The target is a bacterial HPt (histidine-containing phosphotransfer) domain-containing protein.

Target sequence: MTLDDLIAFGANVDEGLSRCMNNETFYLRLVESLKGEKGFESLQTAIAAGDLDAAFEAAHALKGVLGNLSITPLYEPVSEITELLRVKQDANYPALVDAIMLKWNEFLAL

Starting antibody Fv, numbered sequentially along each chain: VH: QVQLQQPGAELVKPGASVKVSCKASGYTSTNFVWYWVKQRPGQGLEWIGRIVLGTGETNYNQKFKGKATLTVDKSSSTAYMQLSSLTSEDSAVYYCAILVFEDGRLQLYWGQGTSVTVSS VL: DIVMTQSQKFMSTSVGDRVSVTCKASQNVKNHVAWYQQKPGQSPKALIYSATSRQSGVPDRFTGSGSGTDFTLTISNVQSEDLAEYFCQQHSELPHTFGAGTKLELK

Computed backbone of the complex, before any changes:
């Protein structure tokens, strides 16, 4: 993938490069390696099982990785579901995860 | 924990070359950025250049082009900096450092430094 | 090259104090500034990158702030082990230049 692909996807590339000390090739390889992340499947499985503690752990770990790489379109909804899960607020978790997985599939196609 | 090992000291003659090693251990990533930094006694830090392990891509401070050559050996996870045509101005402590992505976070680690002394 | 200026070469403080080390860039570097600690006879240690992002294992009494051209490293509740030299570095464009350093001394 390219920086232009990430910009079009909605990533905050300037912020991500800053955290990588402006090493473009390094940043792009880290973002490409994100395609192997298993946390999205873990989150989906936990929500399907009604296991809100496991869902929180998966979402919280994803939030950290996505935040450090500045993948805003995934970071924002993952951050939202993380806060709902933290306090086990009543919410339509299956719908929230479905929206996250849709955006994740868009990312995987880059 | 990530650690970097450098030789402690090198004594070399003017006009010669020296090759400083930096071996990385205690990591799981296959993608690093190595930095090299010069520090003369009582002076600040000078950025020499960088090399990316995964691609071998290099960037140099223009001041050090022709002076420093950066290479990596992927099989041993060791970076090298060769300094050529040594003069007394090259006497300094030389640090390597690596930027690595570990446990969902970017981390920067420094070696202990190599003291290069250029003396006739 | 971008010049990073640390106007104070030396600062004296006492245990428990709050101290701020300043760094000024010769042009806009956004938030692309790192801070390093170097104790006598030791290698530099990374404290902060991207102006405010603390490296893992760095005590929370170390905080970074600023953007654009003016940056600050603040040490709250100074400890005796904080006696060191502090360097800023811009990582906005090559070469990634350093400030000349600020030595923190305990009274």
């Amino acid at each position: 993938m390219t920086l232009d692909d990430l910009i079009a996807f909605g990533a905050n590339v300037d912020e991500g490069l800053s955290r990588c000390m402006n090493n473009e090739t390094f940043y792009l390889r880290l973002v490409e390696s994100l395609k192997g992340e298993k946390g999205f499947e873990s989150l989906q499985t936990a929500i399907a099982a009604g296991d809100l503690d496991a869902a929180f752990e998966a979402a919280h770990a994803l939030k950290g990785v996505l935040g450090n790489l500045s993948i805003t379109p995934l970071y924002e909804p993952v951050s939202e579901i993380t806060e709902l899960l933290r306090v086990k607020q009543d919410a339509n978790y299956p719908a929230l995860v479905d929206a996250i997985m849709l955006k994740w599939n868009e990312f995987l196609a880059l | 924990q990530v650690q970097l090992q450098q030789p402690g000291a090198e004594l070399v003659k003017p006009g010669a070359s020296v090759k400083v090693s930096c071996k990385a251990s205690g990591y799981t990533s296959t993608n690093f950025v190595w930095y090299w930094v010069k520090q003369r006694p009582g002076q600040g830090l000078e950025w020499i250049g960088r090399i990316v392990l995964g691609t071998g891509e290099t960037n140099y401070n223009q001041k050090f082009k022709g002076k420093a050559t950066l290479t990596v050996d992927k099989s041993s996870s060791t970076a090298y900096m060769q300094l050529s045509s040594l003069t007394s101005e090259d006497s300094a402590v030389y640090y390597c450092a690596i930027l690595v992505f570990e446990d969902g976070r970017l981390q920067l680690y420094w070696g202990q430094g190599t003291s290069v002394t250029v003396s006739s | 090259d971008i010049v990073m200026t640390q106007s104070q070469k030396f600062m004296s403080t006492s245990v428990g104090d709050r101290v701020s080390v300043t760094c000024k860039a010769s042009q806009n570097v956004k938030n692309h500034v790192a801070w390093y600690q170097q104790k006598p006879g030791q290698s530099p240690k990374a404290l902060i990158y991207s102006a405010t992002s603390r490296q893992s294992g760095v005590p929370d009494r170390f905080t970074g702030s600023g953007s654009g051209t003016d940056f600050t490293l603040t040490i709250s509740n100074v400890q005796s082990e904080d006696l060191a030299e502090y360097f800023c570095q811009q990582h906005s464009e090559l070469p990634h230049t350093f400030g000349a350093g600020t030595k923190l001394e305990l009274k």

Every structure and binding outcome described here is a computational prediction, not a measurement.

Round 1 mutates heavy-chain phenylalanine 32 to alanine, and predicted affinity climbs sharply. In CDR-H1, neither side chain does more than graze target Phe26. The gains appear elsewhere: heavy-chain Asn31 reaches target Leu30, while heavy-chain Arg50 and light-chain His96 engage target Met21. Removing the bulky ring may let the surrounding loops settle against the target. This design becomes the template, on which further mutations are made.

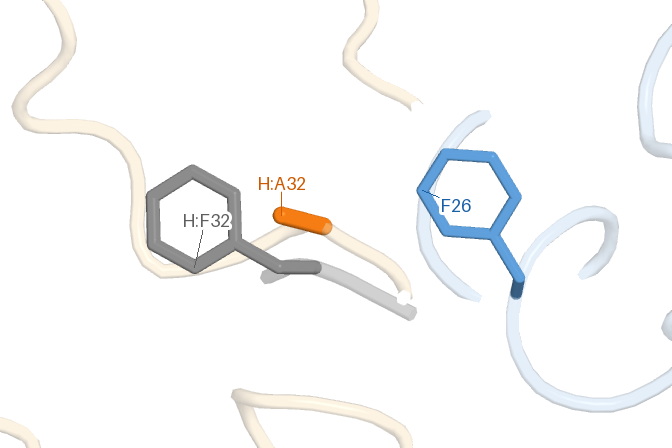
Heavy-chain phenylalanine 32 to alanine beside target Phe26, with the old side chain gray, the new one orange and the target blue. Dashes in these pictures mark polar contacts in a single prediction; the description keeps to bonds found in a majority of the models.

Round 2 changes heavy-chain leucine 108 to isoleucine, with no real consequence for predicted complex formation. This CDR-H3 residue goes from brushing target Met21 to resting against it, but the closer hydrophobic contact apparently adds little. The template keeps leucine.

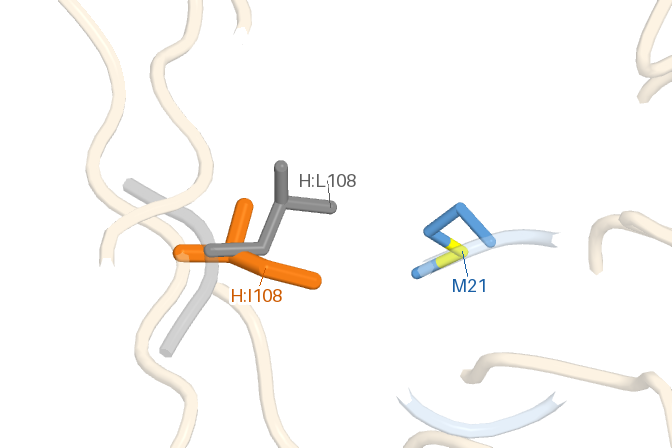
Heavy-chain leucine 108 to isoleucine beside target Met21.

Round 3 swaps in heavy-chain threonine 30 to lysine, phenylalanine 101 to threonine and arginine 105 to leucine, which together severely impair modelled binding. No reliable bound arrangement emerges. In the template, heavy-chain Thr30 and Arg105 only skim the target, whereas Phe101 in CDR-H3 lies against target Leu30, Val65 and Leu69. A small polar threonine would cover that hydrophobic patch poorly, a plausible cause that this round does not isolate. All three mutations are dropped.

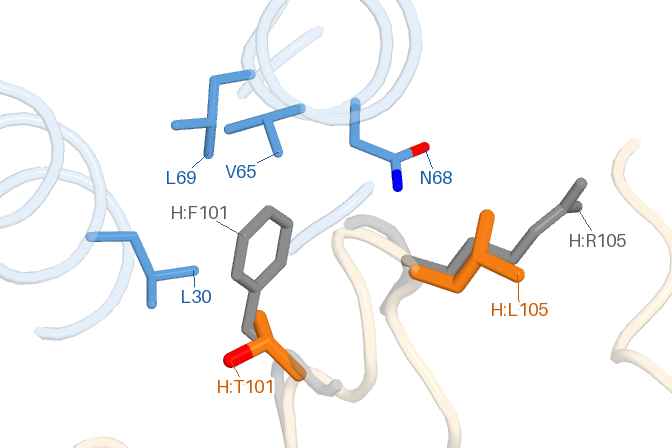
Heavy-chain phenylalanine 101 to threonine and arginine 105 to leucine, with target Leu30, Val65, Asn68 and Leu69.

In round 4, combining heavy-chain asparagine 31 to serine, heavy-chain arginine 50 to lysine and light-chain asparagine 31 to glutamine probably weakens binding, according to the prediction. The serine keeps a hydrogen bond to target Arg29 but leaves Leu30 for Phe26. The lysine bonds to target Asn23 instead of the Met21 backbone, and the glutamine touches target Ser18 without the former hydrogen bond. With contacts shifting at all three sites, no single mutation can be blamed. The template stands.

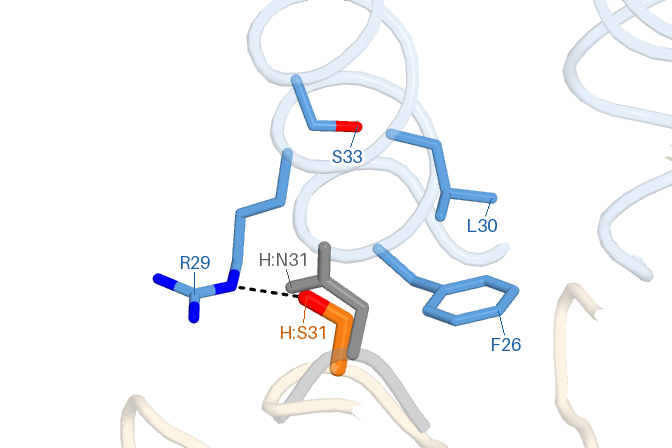
Heavy-chain asparagine 31 to serine, with target Phe26, Arg29, Leu30 and Ser33.

Where round 5 changes heavy-chain glycine 104 to leucine, computed affinity falls steeply. Both residues hydrogen-bond through their backbone to target Asn68, so the direct contact does not explain the loss. Glycine may allow a CDR-H3 shape that leucine strains, which would fit the contact shifts in the other heavy-chain loops. Glycine stays.

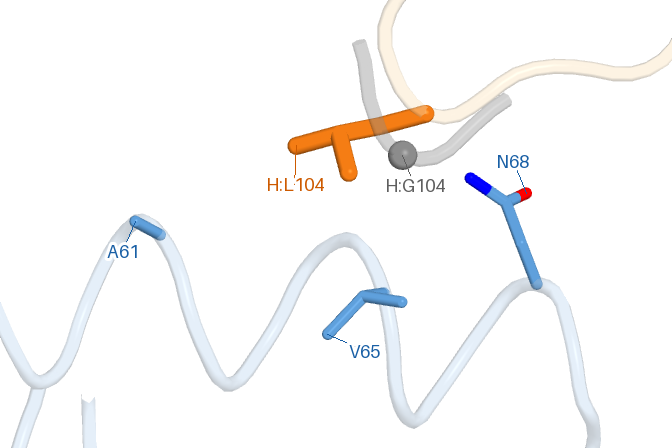
Heavy-chain glycine 104 to leucine, with target Ala61, Val65 and Asn68.

Round 6 mutates heavy-chain phenylalanine 101 to tyrosine, and the predicted consequence for complex formation is a large loss. The ring still meets target Leu30 and Leu69 but loses Val65. Tyrosine adds only a hydroxyl, which suggests that this nonpolar patch lacks either room or a hydrogen-bond partner for it. The template keeps phenylalanine.

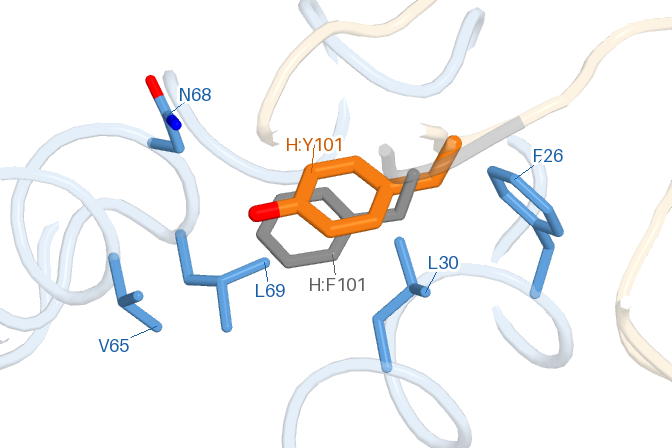
Heavy-chain phenylalanine 101 to tyrosine, with target Phe26, Leu30, Val65, Asn68 and Leu69.

Swapped into the template in round 7, heavy-chain leucine 53 to methionine, glycine 54 to proline and aspartate 103 to glycine boost predicted binding. Positions 53 and 103 make no lasting target contact before or after. The proline, in CDR-H2, presses against target Arg29, which glycine hardly reaches. In CDR-H3, heavy-chain Phe101 gains a contact with target Asn68 and heavy-chain Leu106 a backbone hydrogen bond to it, although heavy-chain Asn31 loses target Leu30. Proline may stiffen one loop while glycine relaxes the other, but their contributions cannot be separated. All three enter the template.

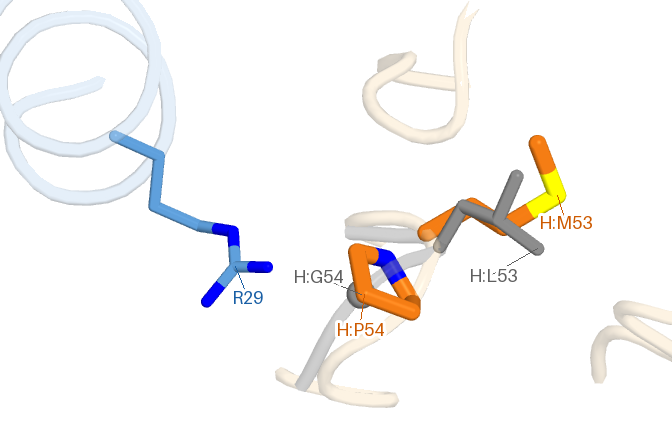
Heavy-chain glycine 54 to proline and leucine 53 to methionine, with target Arg29.

In round 8, heavy-chain phenylalanine 101 to tyrosine, now on the updated template, is expected to impair binding greatly. The ring holds on to target Leu30 but loses Val65, Asn68 and Leu69. The same result in two backgrounds strengthens the inference that the hydroxyl does not suit this patch. The mutation is discarded.

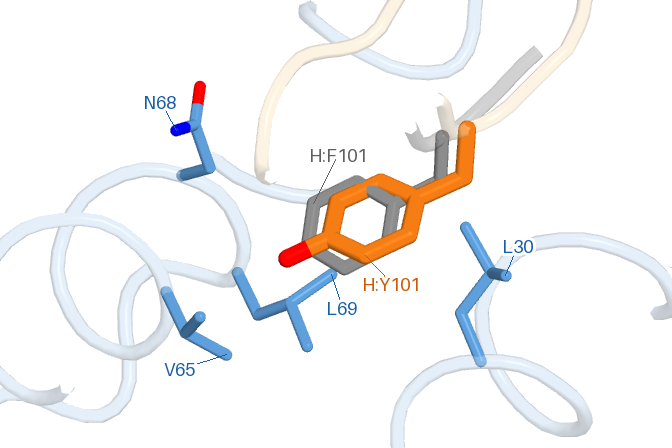
Heavy-chain phenylalanine 101 to tyrosine, with target Leu30, Val65, Asn68 and Leu69.

Where round 9 changes light-chain tyrosine 49 to histidine, predicted affinity is preserved. Either ring at this framework position lies against target Arg19, so the contact does not seem to need tyrosine's size or hydroxyl. The template is unchanged.

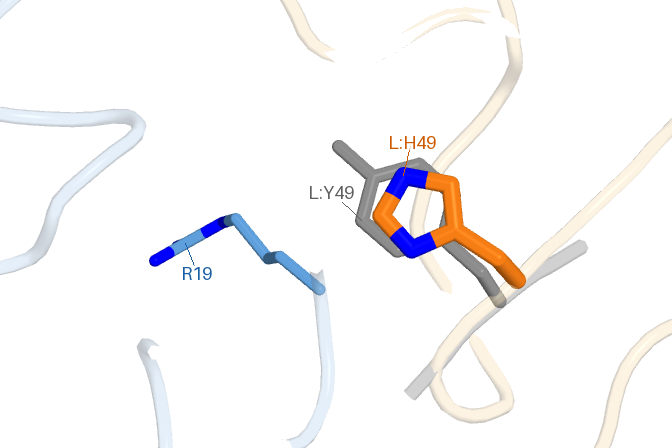
Light-chain tyrosine 49 to histidine beside target Arg19.

Round 10 takes light-chain serine 92 to threonine, with no appreciable difference in modelled complex formation. This CDR-L3 residue bonds to target Asn22 through its backbone, and the added methyl group leaves that bond intact. Serine is retained.

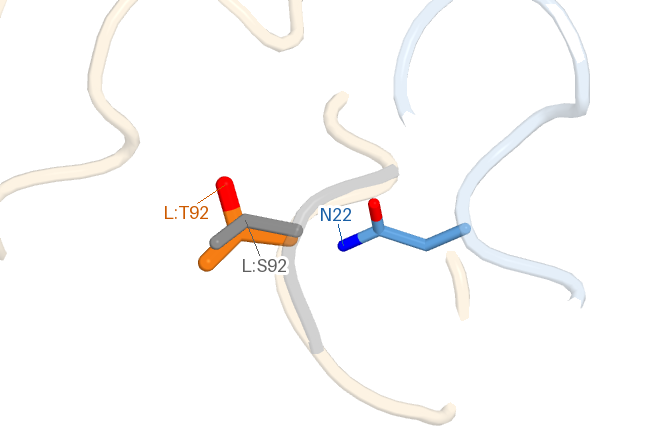
Light-chain serine 92 to threonine beside target Asn22.

Placed in the template in round 11, light-chain serine 92 to glycine leaves predicted binding essentially unaltered. The backbone bond to target Asn22 survives with no side chain at all, suggesting that main-chain placement is what counts here. The template again keeps serine.

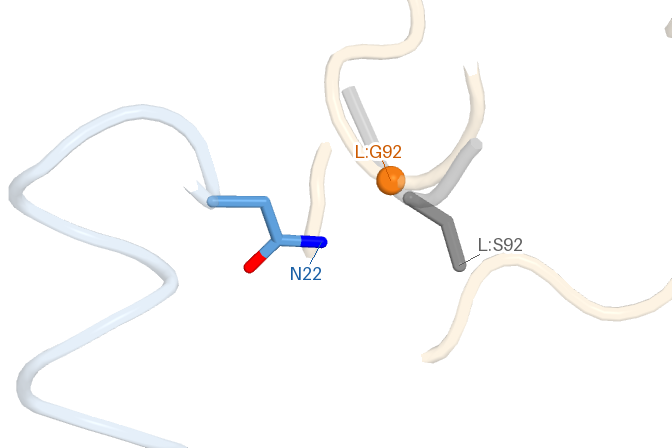
Light-chain serine 92 to glycine beside target Asn22.

In round 12, heavy-chain valine 33 to isoleucine, heavy-chain leucine 99 to serine and light-chain serine 50 to asparagine are together predicted to impair binding severely. The complex is too uncertain for new contacts to be read. In the template, the valine touches target Asn23 and Phe26, the leucine covers target Cys20, Met21 and Phe26, and the serine bonds to target Ser18. Losing the central leucine is a likely cause, though crowding by either enlarged side chain could contribute. None is kept.

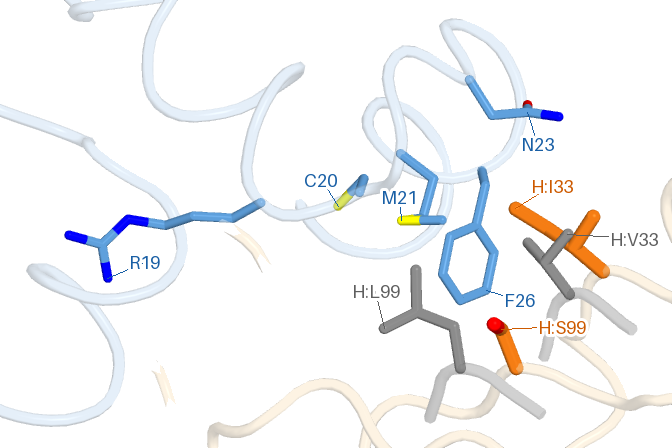
Heavy-chain valine 33 to isoleucine and leucine 99 to serine, with target Arg19, Cys20, Met21, Asn23 and Phe26.

Round 13 repeats heavy-chain leucine 108 to isoleucine, and computed affinity holds about steady. In this template leucine already rests on target Met21, and isoleucine does the same. Either branched hydrophobic residue seems adequate, and leucine stays.

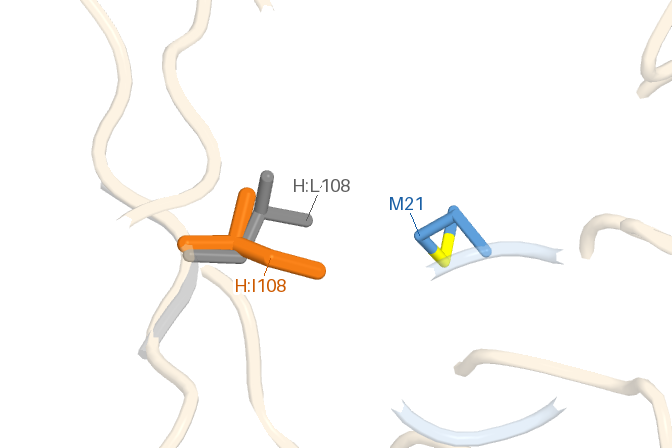
Heavy-chain leucine 108 to isoleucine beside target Met21.

Round 14 tests heavy-chain asparagine 31 to serine alone, with little consequence for predicted complex formation. Serine gives up packing against target Arg29 but keeps the hydrogen bond to it and the contact with target Phe26. This points toward the other mutations as the source of the loss in round 4, although the template has since changed. Asparagine is retained.

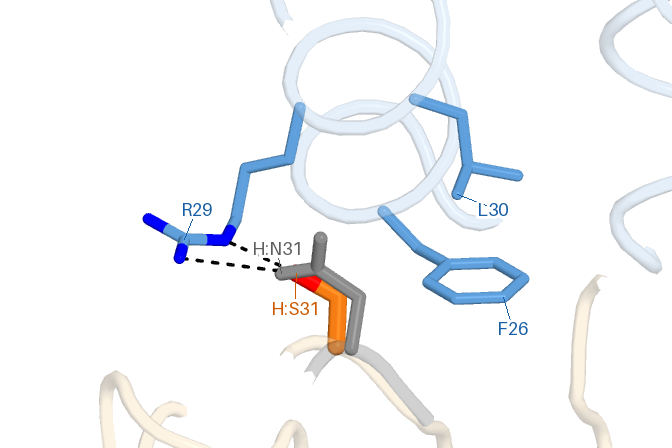
Heavy-chain asparagine 31 to serine, with target Phe26, Arg29 and Leu30.

Introduced together in round 15, heavy-chain asparagine 31 to isoleucine, alanine 32 to leucine and arginine 50 to glutamate strongly impair modelled binding. The antibody docks differently. The isoleucine has no stable contact where asparagine holds target Phe26 and Arg29, and the leucine meets target Leu30. The glutamate forms a salt bridge with target Arg29 in place of arginine's contacts with target Met21 and Asn23. Charge reversal, restored bulk or the lost polar group could each displace the antibody, and the new salt bridge apparently does not compensate. The template stands.

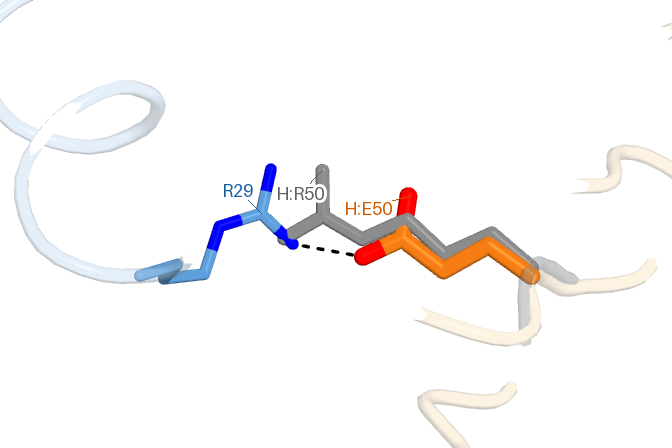
Heavy-chain arginine 50 to glutamate beside target Arg29, with the old binder laid onto the new pose.

In round 16, light-chain asparagine 31 to serine probably makes no difference to predicted binding. In the current template this CDR-L1 asparagine only skirts target Asp14 and Ser18, and serine just brushes the latter, so there seems little to lose. The mutation is not adopted.

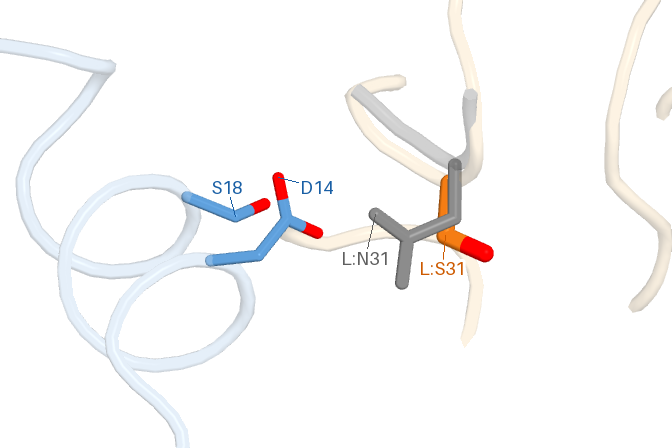
Light-chain asparagine 31 to serine, with target Asp14 and Ser18.

Where round 17 combines heavy-chain valine 52 to isoleucine, light-chain lysine 30 to asparagine and light-chain histidine 91 to aspartate, predicted affinity is roughly preserved. The isoleucine settles against target Thr25, while the lysine's salt bridge to target Asp14 disappears. The aspartate loses target Ser18 but keeps the Met21 contact and its backbone bond to target Asn22. The salt bridge may be dispensable, or gains and losses may cancel. The template is unchanged.

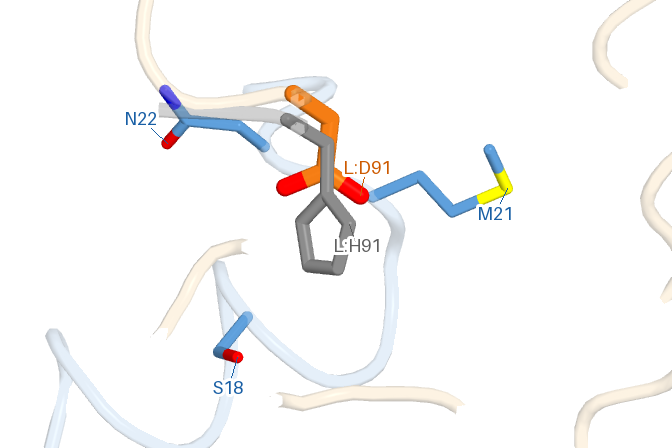
Light-chain histidine 91 to aspartate, with target Ser18, Met21 and Asn22.

Round 18 mutates heavy-chain threonine 55 to proline, with no clear difference in computed complex formation. This CDR-H2 position trades target Arg29 for Thr25. As in round 17, heavy-chain Arg50 moves its hydrogen bond from the target's Met21 backbone to Asn23, so that switch alone is unlikely to explain earlier losses. Threonine stays.

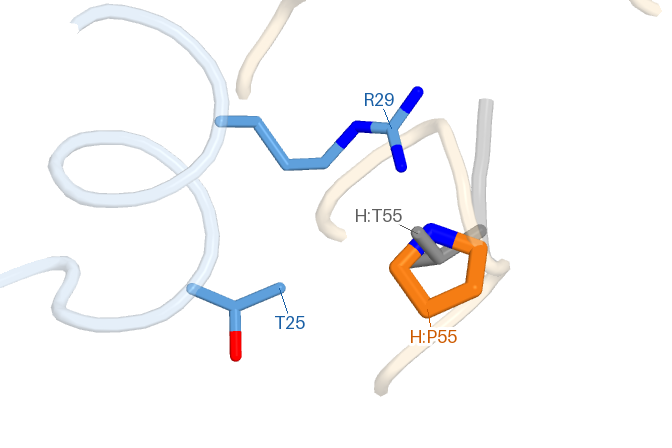
Heavy-chain threonine 55 to proline, with target Thr25 and Arg29.

The best design overall is the template from round 7, which has a confidently modelled interface and is predicted to bind far better than the starting antibody. It carries heavy-chain phenylalanine 32 to alanine, leucine 53 to methionine, glycine 54 to proline and aspartate 103 to glycine.

Final sequence: VH: QVQLQQPGAELVKPGASVKVSCKASGYTSTNAVWYWVKQRPGQGLEWIGRIVMPTGETNYNQKFKGKATLTVDKSSSTAYMQLSSLTSEDSAVYYCAILVFEGGRLQLYWGQGTSVTVSS VL: DIVMTQSQKFMSTSVGDRVSVTCKASQNVKNHVAWYQQKPGQSPKALIYSATSRQSGVPDRFTGSGSGTDFTLTISNVQSEDLAEYFCQQHSELPHTFGAGTKLELK

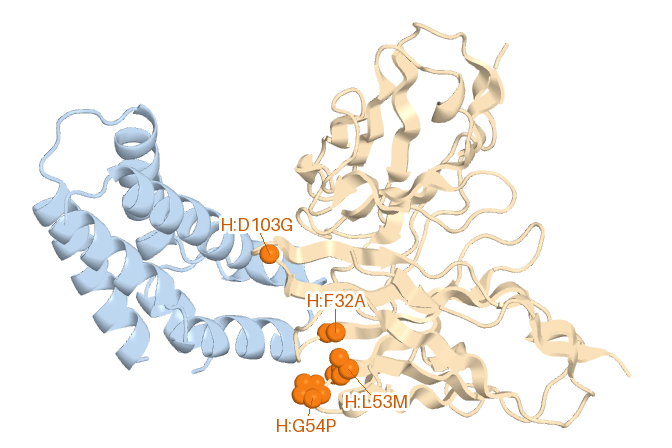
The whole final complex, with the target pale blue, the binder pale orange and side chains that differ from the start as orange spheres.

The predictions favor a hydrophobic CDR-H3 at the center of this interface. Heavy-chain Leu99 and Leu106 cover the surface around target Cys20 and Phe26, leucine or isoleucine at heavy-chain 108 meets target Met21, and heavy-chain Phe101 supplies a nonpolar ring for target Leu30, Val65 and Leu69. They also favor small residues at heavy-chain 32 and 104, alanine and glycine respectively, and heavy-chain Met53, Pro54 and Gly103 as a set.

Around that center, the favored designs keep polar partners: asparagine or serine at heavy-chain 31 for target Arg29, heavy-chain Arg50 for the target's Met21 to Asn23 loop, and light-chain His32 and Ser50 for target Asn22 and Ser18. Backbone hydrogen bonds tie CDR-H3 to target Asn68 and CDR-L3 to target Asn22. Light-chain 31, 49 and 92 and heavy-chain 55 tolerate the substitutions tried, without predicted benefit.

The clearest things to avoid are tyrosine at heavy-chain 101 and bulk at heavy-chain 32 or 104. Small polar residues at heavy-chain 99 or 101 and replacements for heavy-chain Arg50 also look unfavorable in the predictions, though that evidence comes only from combined mutations.